# Fitting a minibinder to a class IV adenylate cyclase

How does a small helical protein grip a surface where acids, bases and nonpolar side chains lie side by side? This site on a class IV adenylate cyclase from Gemmatimonadota poses that problem, since any polar group that gives up its water needs a suitable partner in return.

The target sequence: MREVELKSVVDDPALRRSLLERGGGRLVFAGQLTDYRYDHRDVDLAGRDHVLRLRVYDSDKGREGHIDWKGETRYEGGYKVREEISTGVSDPDAIAVILKKLGFAVIQPIEREIAQYELDGAIVRFEQYPKMDVLVEVEGSPDAIERAITVMGLPRSGFTTGRLADFVARYEARSGQTAALTRADLPADSSKG

The starting binder, 83 residues long: SPADEMVDRELAELARRKARIPEGRLLARLLEEARREMREAAAAGKPNGSRIAGFRFFKRNRHRMTPDDAEAMLKVLKRGLLD

Backbone model:
């Protein structure tokens, strides 16, 4: 399956979520998303521009896991594109043990509070981090992406093919502060929720 | 890209810190070599070229580094890995 997406900073997520809902968007998940990116110690997957990832979704409705693979990045028509293969897993803890026994380690954890919508073939996901800008990611066909952006009323110029790392770099340059993408990365006295 | 510039600056800073001590001179030289390859890969226009070049350089050269030096370099490279 092809992943086609754009990302932007969001200044008023409550407004943008309200606009999506009024425009026909349906909330399909709200809760915690934790990404565990795996690689070998020699970082072979990173050198191939591949991703091996375990995602864990936690909400008041329970816990779900997904194991993902992503192939190399391409840019087509101003959109970021990757092949992605995903499947649900019934026991994320068992998958983590299996990967460890196969010689993989978590090289990069990311913790997000998310709200994910479906709107006319687009997936729209708001992403809140322990300490970083709030982002929105829009995935779908180019037409579906552009319609979702219009519905949210966000400036089109803010949507780019940038990776999370680009948004972190911009946040740190603007704020003079280090981003935290996990709670463990927060300074001790800023961990209060 | 902003991430590539951030990683480049952080590799340069690490190289400067290591160059101040005799036992750090090899890592400092390796870091500057990595930065050159990363810039060349970015200039060639490959998607994620800088980041990929950095991790390939690390894999190719990790045996020439102490565990602490390898971890220090990897920590910087991983900041550009966020997807």
């Amino acid at each position: 399956m092809r992943e086609v997406e754009l990302k932007s900073v969001v200044d008023d997520p409550a407004l943008r979520r309200s606009l999506l809902e009024r425009g026909g968007g349906r909330l399909v998940f709200a809760g915690q998303l934790t990404d565990y990116r795996y690689d070998h110690r020699d970082v072979d997957l990173a050198g191939r521009d591949h991703v091996l990832r375990l995602r864990v979704y936690d909400s008041d409705k329970g816990r779900e896991g997904h194991i993902d693979w992503k192939g190399e990045t391409r840019y087509e028509g101003g959109y970021k594109v990757r092949e992605e293969i995903s499947t649900g897993v019934s026991d994320p803890d068992a998958i983590a043990v299996i990967l460890k026994k196969l010689g993989f380690a978590v090289i990069q954890p990311i913790e997000r509070e998310i709200a994910q919508y479906e709107l006319d073939g687009a997936i729209v996901r708001f992403e809140q981090y322990p300490k970083m800008d709030v982002l929105v990611e829009v995935e779908g066909s180019p037409d579906a992406i552009e319609r979702a952006i219009t519905v949210m009323g966000l400036p089109r110029s803010g949507f780019t093919t940038g990776r999370l790392a680009d948004f972190v770099a911009r946040y740190e340059a603007r704020s003079g502060q280090t981003a935290a993408l996990t709670r463990a990365d927060l300074p001790a006295d800023s961990s209060k929720g | 890209s902003p991430a590539d510039e951030m990683v480049d600056r952080e590799l340069a800073e690490l190289a400067r810190r290591k160059a101040r001590i005799p036992e750090g001179r090899l890592l400092a030289r390796l870091l500057e070599e990595a930065r050159r390859e990363m810039r060349e890969a970015a200039a060639a226009g490959k998607p994620n070229g800088s980041r990929i070049a950095g991790f390939r350089f690390f894999k190719r050269n990790r045996h020439r580094m102490t565990p602490d030096d390898a971890e220090a370099m990897l920590k910087v490279l991983k900041r550009g890995l966020l997807d």

All structures and binding effects here come from computation rather than measurement. Each variant is made from the working design, the best so far, and compared with it.

## N48Y+K59Y

Problem: The binder's loop residue Asn48 hydrogen-bonds to target Asp49 and Thr73. Lys59, in binder helix 3, touches target Asp42 and forms a salt bridge with Asp44. What happens when both become tyrosine?

Solution: Predicted affinity falls sharply, and the binder docks differently. Tyr48 meets target Pro109, while Tyr59 hydrogen-bonds to target Arg37. The original polar contacts probably help set the orientation.

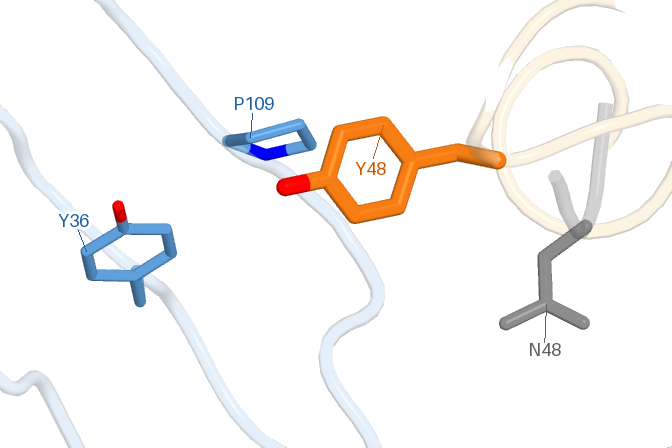
N48Y near target Tyr36 and Pro109, with the old binder laid onto the new pose (old side chain gray, new orange, target blue). Dashes in these pictures mark polar contacts in a single prediction; some don't hold up in repeat predictions, and the text doesn't count them.

## N48H+K59H

Problem: Histidine can both donate and accept hydrogen bonds. How does it serve at the same two positions, facing the target's aspartates and Thr73?

Solution: This variant comes out far behind in the prediction. His48 hydrogen-bonds to target Tyr75 and His59 to the backbone of target Asp42, while binder Lys78 loses its bond to target Gln108. The new bonds apparently cannot replace the old ones and the salt bridge.

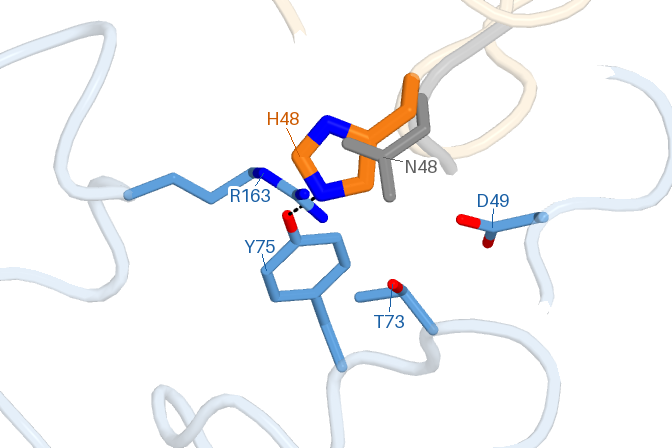
N48H with target Asp49, Thr73, Tyr75 and Arg163.

## L81M

Problem: Leu81, in binder helix 4, rests against target Arg37, Ala46 and Ile107, and its backbone hydrogen-bonds to Arg37. What does methionine do here?

Solution: Predicted affinity rises, and L81M joins the working design. Met81 keeps the backbone bond and trades target Ala46 for Gln108. Binder Leu74 now reaches target Val43, and binder Asp83 gains a backbone bond to target Leu164, though some contacts elsewhere lapse. A flexible, unbranched side chain may let this end settle more comfortably.

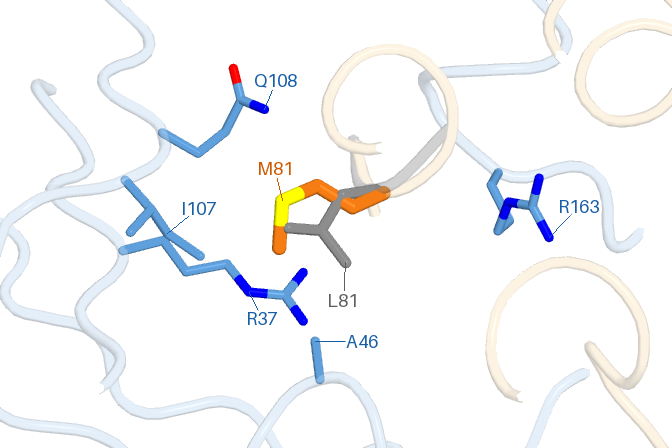
L81M among target Arg37, Ala46, Ile107 and Gln108.

## M6A

Problem: Met6, in binder helix 1, lies against target Ala169. What follows from shortening it to alanine?

Solution: Predicted affinity decreases, so Met6 stays. Ala6 hardly reaches its partner, and binder Lys78 loses its bond to target Gln108, although binder Asn48 regains one to target Asp49. Lost nonpolar contact is the likely cost.

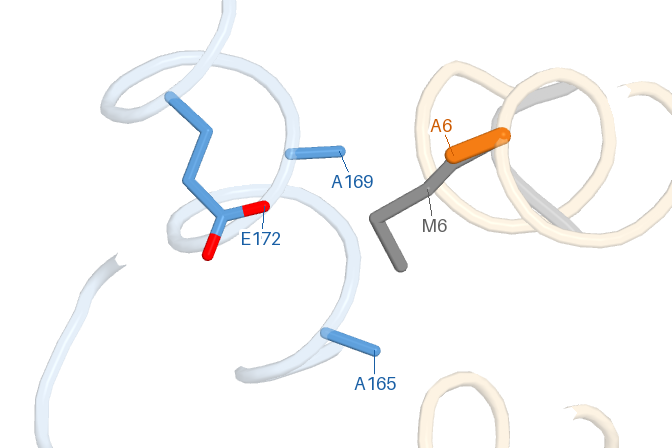
M6A facing target Ala165, Ala169 and Glu172.

## L31I+R51K

Problem: Leu31, in binder helix 2, has no lasting contact with the target. Arg51, in helix 3, pairs with target Asp49 but sits near target Arg37, Arg82 and Arg163. How do isoleucine and lysine compare?

Solution: The pair is predicted to be advantageous, and both are kept. Lys51 holds the salt bridge with only Arg37 of those arginines still close, while Ile31 stays off the interface. Binder Asn48 regains its bond to target Asp49, and binder Lys59 loses its salt bridge. Reduced repulsion is a plausible cause, but neither change is tested alone.

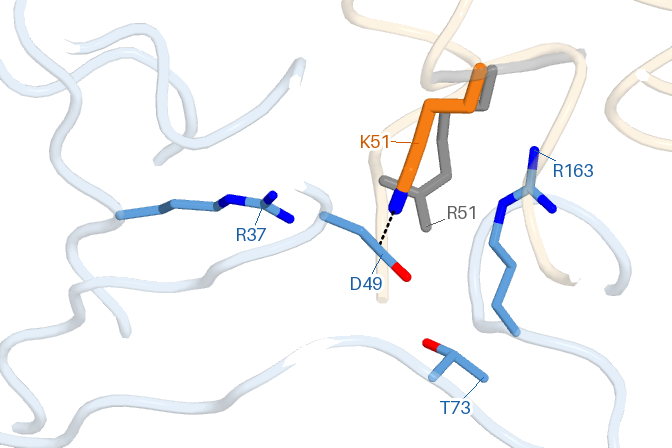
R51K with target Arg37, Asp49, Thr73 and Arg163.

## K51V+F55A

Problem: Binder Lys51 lies near both the target's Asp49 and its Arg37, and Phe55, a turn along the helix, touches target Ala46. What if they become valine and alanine?

Solution: Predicted affinity increases, and both changes carry forward. Val51 only grazes target Arg163, and Ala55 still meets Ala46. Binder Phe58 settles onto target Asp42 and Val43, and binder Lys59 recovers its bridge to target Asp44. Shedding charge and bulk may seat helix 3 well enough to outweigh the lost pairing with Asp49.

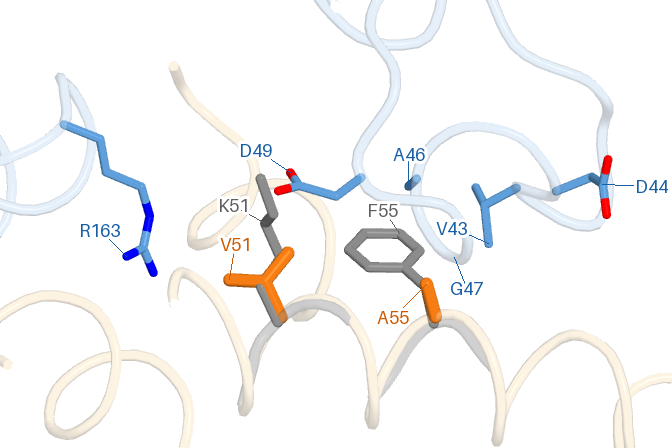
K51V+F55A with target Val43, Ala46, Asp49 and Arg163.

## R79N+G80V

Problem: In binder helix 4, Arg79 forms a salt bridge with target Glu172, and the Gly80 backbone hydrogen-bonds to target Arg163. How do asparagine and valine fare?

Solution: They are predicted to be very damaging, and the binder cannot be placed reliably. Asparagine lacks the charge for the bridge and valine may crowd the backbone contact, so either could be responsible.

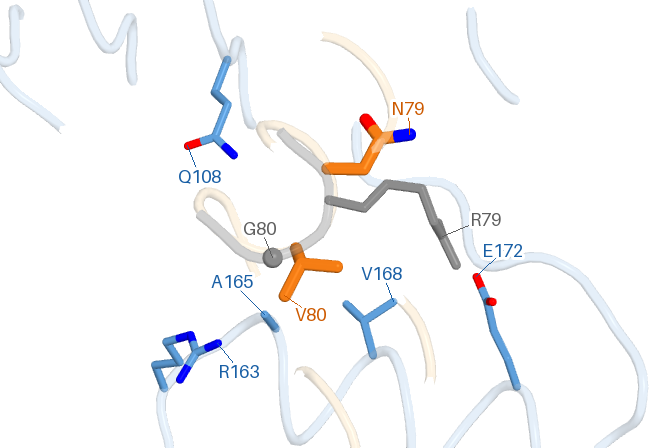
R79N+G80V laid onto the earlier pose, near target Arg163, Ala165 and Glu172.

## I52L

Problem: Ile52, in binder helix 3, covers target Gly47 and Asp49. Does moving its branch point matter?

Solution: Predicted affinity is about the same, and the working design keeps Ile52. Leu52 touches only Asp49, and binder Asn48 loses its hydrogen bond to that residue. These losses do not show in the outcome.

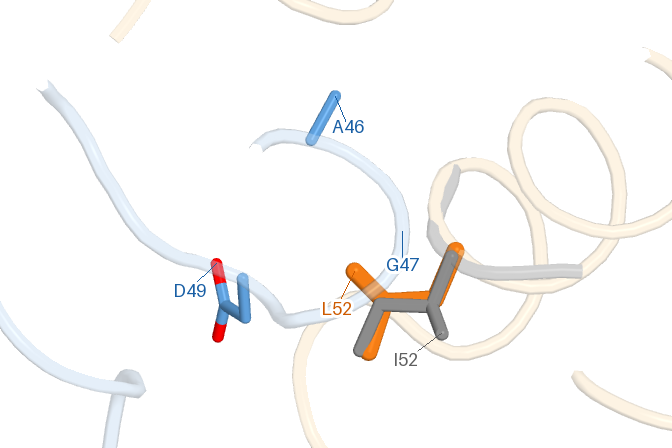
I52L beside target Ala46, Gly47 and Asp49.

## A3N+I52L

Problem: Ala3, in binder helix 1, nestles against target Ala165 and Asp166, bonding to the latter through its backbone. What happens when asparagine here accompanies I52L?

Solution: Predicted affinity falls steeply, leaving no trustworthy model of the complex. Because I52L alone is tolerated, suspicion rests on Asn3, which may be too large for so close an approach.

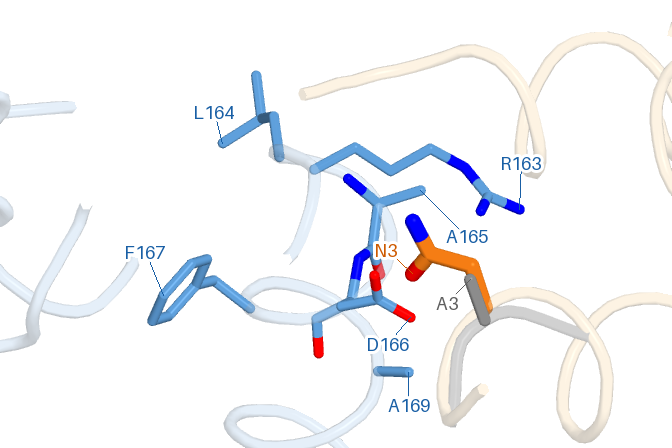
A3N laid onto the earlier pose, near target Ala165 and Asp166.

## R56Q

Problem: Arg56, in binder helix 3, lies over target Gly47 and hydrogen-bonds to its backbone. How does glutamine, another donor, compare?

Solution: It comes out far behind in the prediction, with the binding geometry uncertain. This lone change suggests that arginine's reach or charge matters beside the target's acidic stretch.

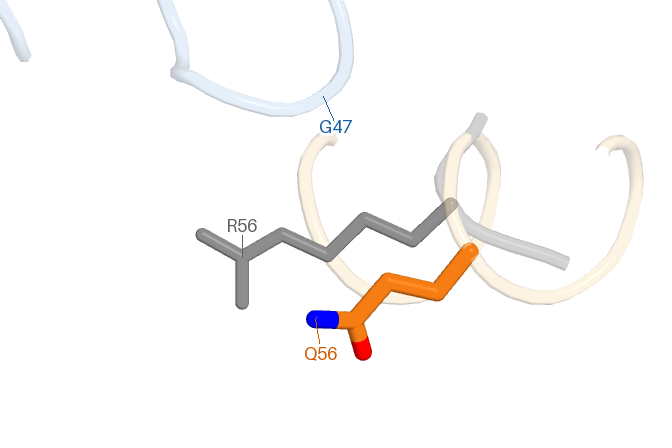
R56Q laid onto the earlier pose, beside target Gly47.

## K78R

Problem: Lys78, in binder helix 4, leans on target Ile107, and its backbone bonds to target Gln108. What does arginine change?

Solution: Predicted affinity holds about level, so Lys78 remains. Arg78 keeps both contacts and adds a hydrogen bond to the Ile107 backbone, which perhaps only repays the cost of displacing water.

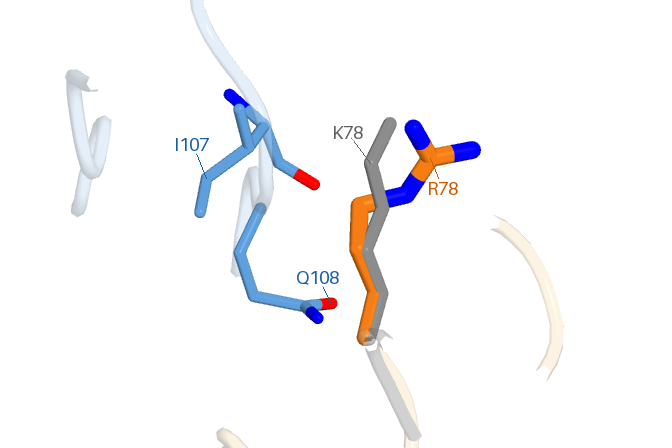
K78R with target Ile107 and Gln108.

## A3S+K59R

Problem: Binder Ala3 adjoins target Ala165 and Asp166, while binder Lys59 engages target Asp42 and Asp44. What comes of serine at the first position and arginine at the second?

Solution: Predicted affinity decreases greatly, and no dependable docking emerges. The charge is preserved, so shape may be at fault, but this variant alone cannot say at which position.

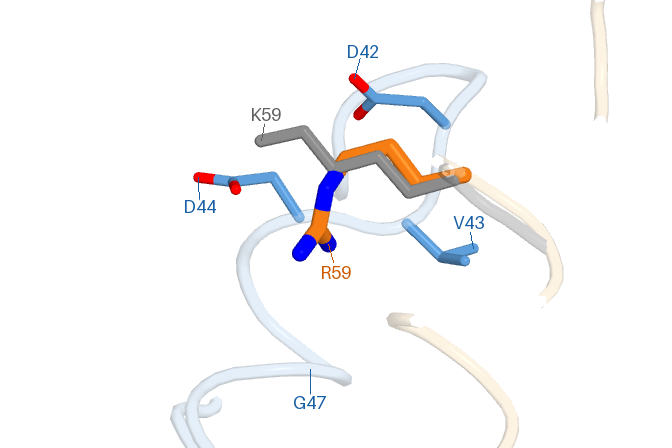
K59R laid onto the earlier pose, near target Asp42, Val43 and Asp44.

## S1D+A55I

Problem: The binder's first residue, Ser1, hydrogen-bonds to target Asp166, and its Ala55 touches target Ala46. How are aspartate and isoleucine received?

Solution: The pair is predicted to be severely damaging, and the binder's position is unresolved. Asp1 might repel Asp166, or branched Ile55 might fit poorly against the target helix.

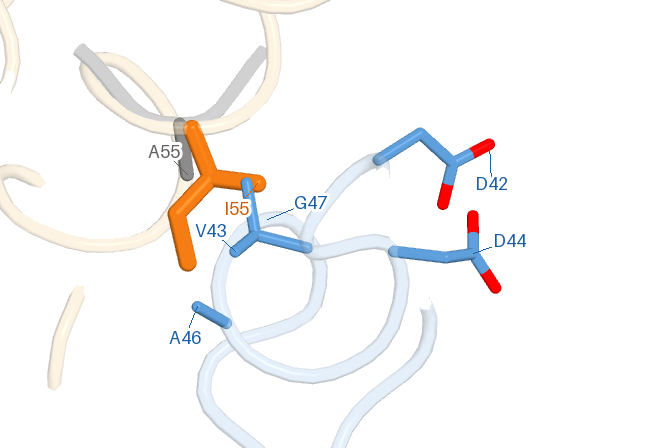
A55I laid onto the earlier pose, near target Val43, Ala46 and Gly47.

## P2M+A3S

Problem: Pro2 opens binder helix 1 against target Arg170, and neighboring Ala3 meets target Ala165 and Asp166. What if they become methionine and serine?

Solution: The changes are predicted to be tolerated, with no clear gain, and are not adopted. Met2 adds contact with target Ala169, and Ser3 adds a hydrogen bond to Asp166. Since serine fits here, at least beside Met2, K59R becomes the likelier culprit in A3S+K59R.

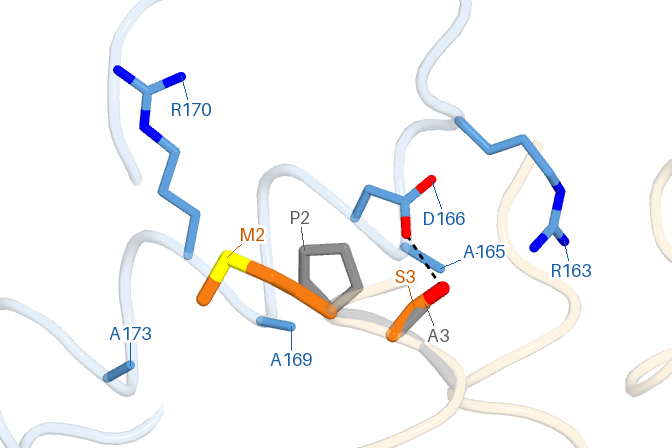
P2M+A3S with target Ala165, Asp166, Ala169 and Arg170.

## P2V

Problem: Suppose binder Pro2, still against target Arg170, becomes valine instead. What then?

Solution: Predicted affinity falls a long way, and the model finds no convincing placement. Proline seems replaceable, given the methionine variant, so valine's branching next to the backbone may disturb the start of the helix.

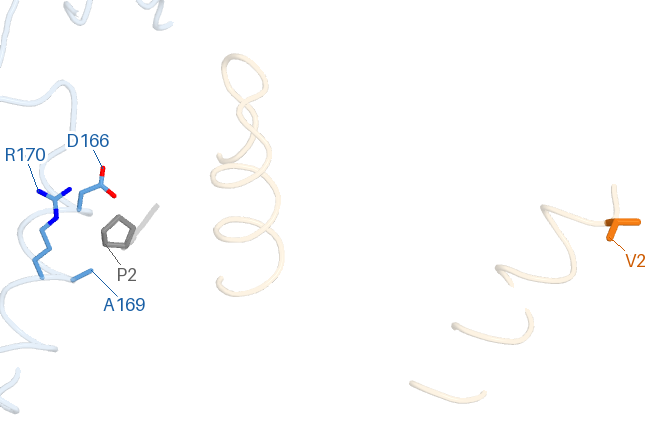
P2V laid onto the earlier pose, near target Asp166, Ala169 and Arg170.

## M6N+M81Q

Problem: Binder Met6 touches target Ala169. Binder Met81 by now rests on target Val43 and Ala46, its backbone still bonded to Arg37. How do polar amides behave in their places?

Solution: The variant comes out behind in the prediction. Asn6 still reaches Ala169, but Gln81 retains only the backbone bond. Binder Phe58 leaves target Asp42 and Val43, and binder Lys59 loses its salt bridge. Amides probably suit these nonpolar patches poorly, though the two effects cannot be separated.

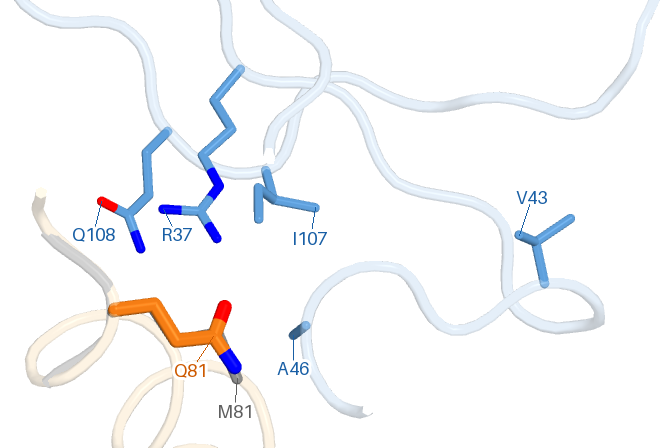
M81Q among target Arg37, Val43, Ala46 and Ile107.

## N48D+F58Y

Problem: Binder Asn48 hydrogen-bonds to target Asp49 and Thr73, and Phe58, in binder helix 3, covers target Asp42 and Val43. What do aspartate and tyrosine bring?

Solution: Predicted affinity decreases sharply, and the arrangement of the complex is left in doubt. Repulsion between Asp48 and target Asp49 is a reasonable guess, although the tyrosine hydroxyl may also contribute.

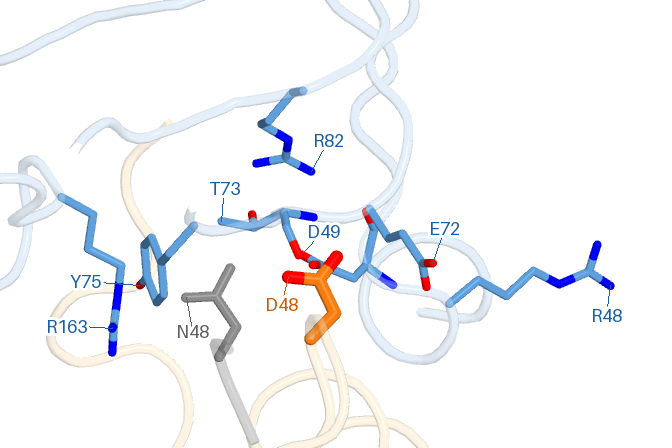
N48D laid onto the earlier pose, near target Asp49, Thr73 and Tyr75.

## L31I+R51V+F55A+L81M

The best design overall is the one reached with K51V+F55A, which also carries L81M and L31I. Its predicted affinity is far above that of the start, and its interface is modelled with confidence.

Its sequence: SPADEMVDRELAELARRKARIPEGRLLARLIEEARREMREAAAAGKPNGSVIAGARFFKRNRHRMTPDDAEAMLKVLKRGMLD

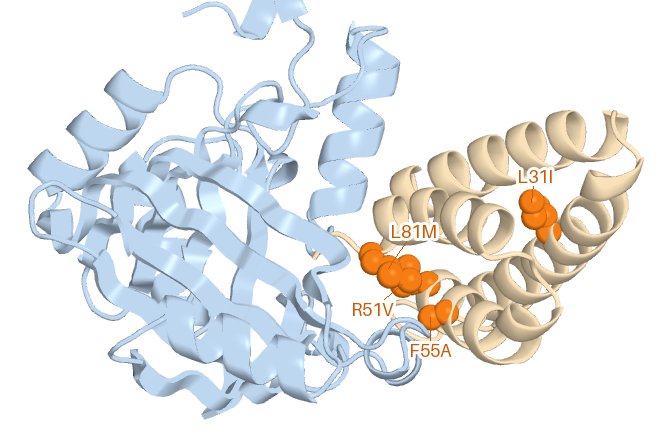
The final complex, with the target pale blue, the binder pale orange and side chains that differ from the start as orange spheres.

## What does this target want from a binder?

Along the target helix around Asp166 and Ala169, the predictions favor a small residue at binder position 3, proline or possibly methionine at 2, and a long nonpolar side chain at 6. Facing the target's stretch from Asp42 to Asp49, they favor the binder's neutral Asn48 and basic Arg56 and Lys59, with isoleucine or leucine at 52 and Phe58 for nonpolar contact. Compact, uncharged Val51 and Ala55 are favored as a pair.

At the binder's C-terminal end, the predictions prefer flexible, nonpolar Met81 and keeping Arg79 and Gly80. Binder Leu82 fills a largely nonpolar patch, and Asp83 pairs with target Lys70, Lys80 and Arg82, though neither binder residue is varied.

The predictions argue against acids beside the target's aspartates, positive charge among its arginines, amides on its nonpolar patches, and side chains branched near the backbone at binder position 2 and perhaps 55 and 80. An extra hydrogen bond alone need not raise predicted affinity.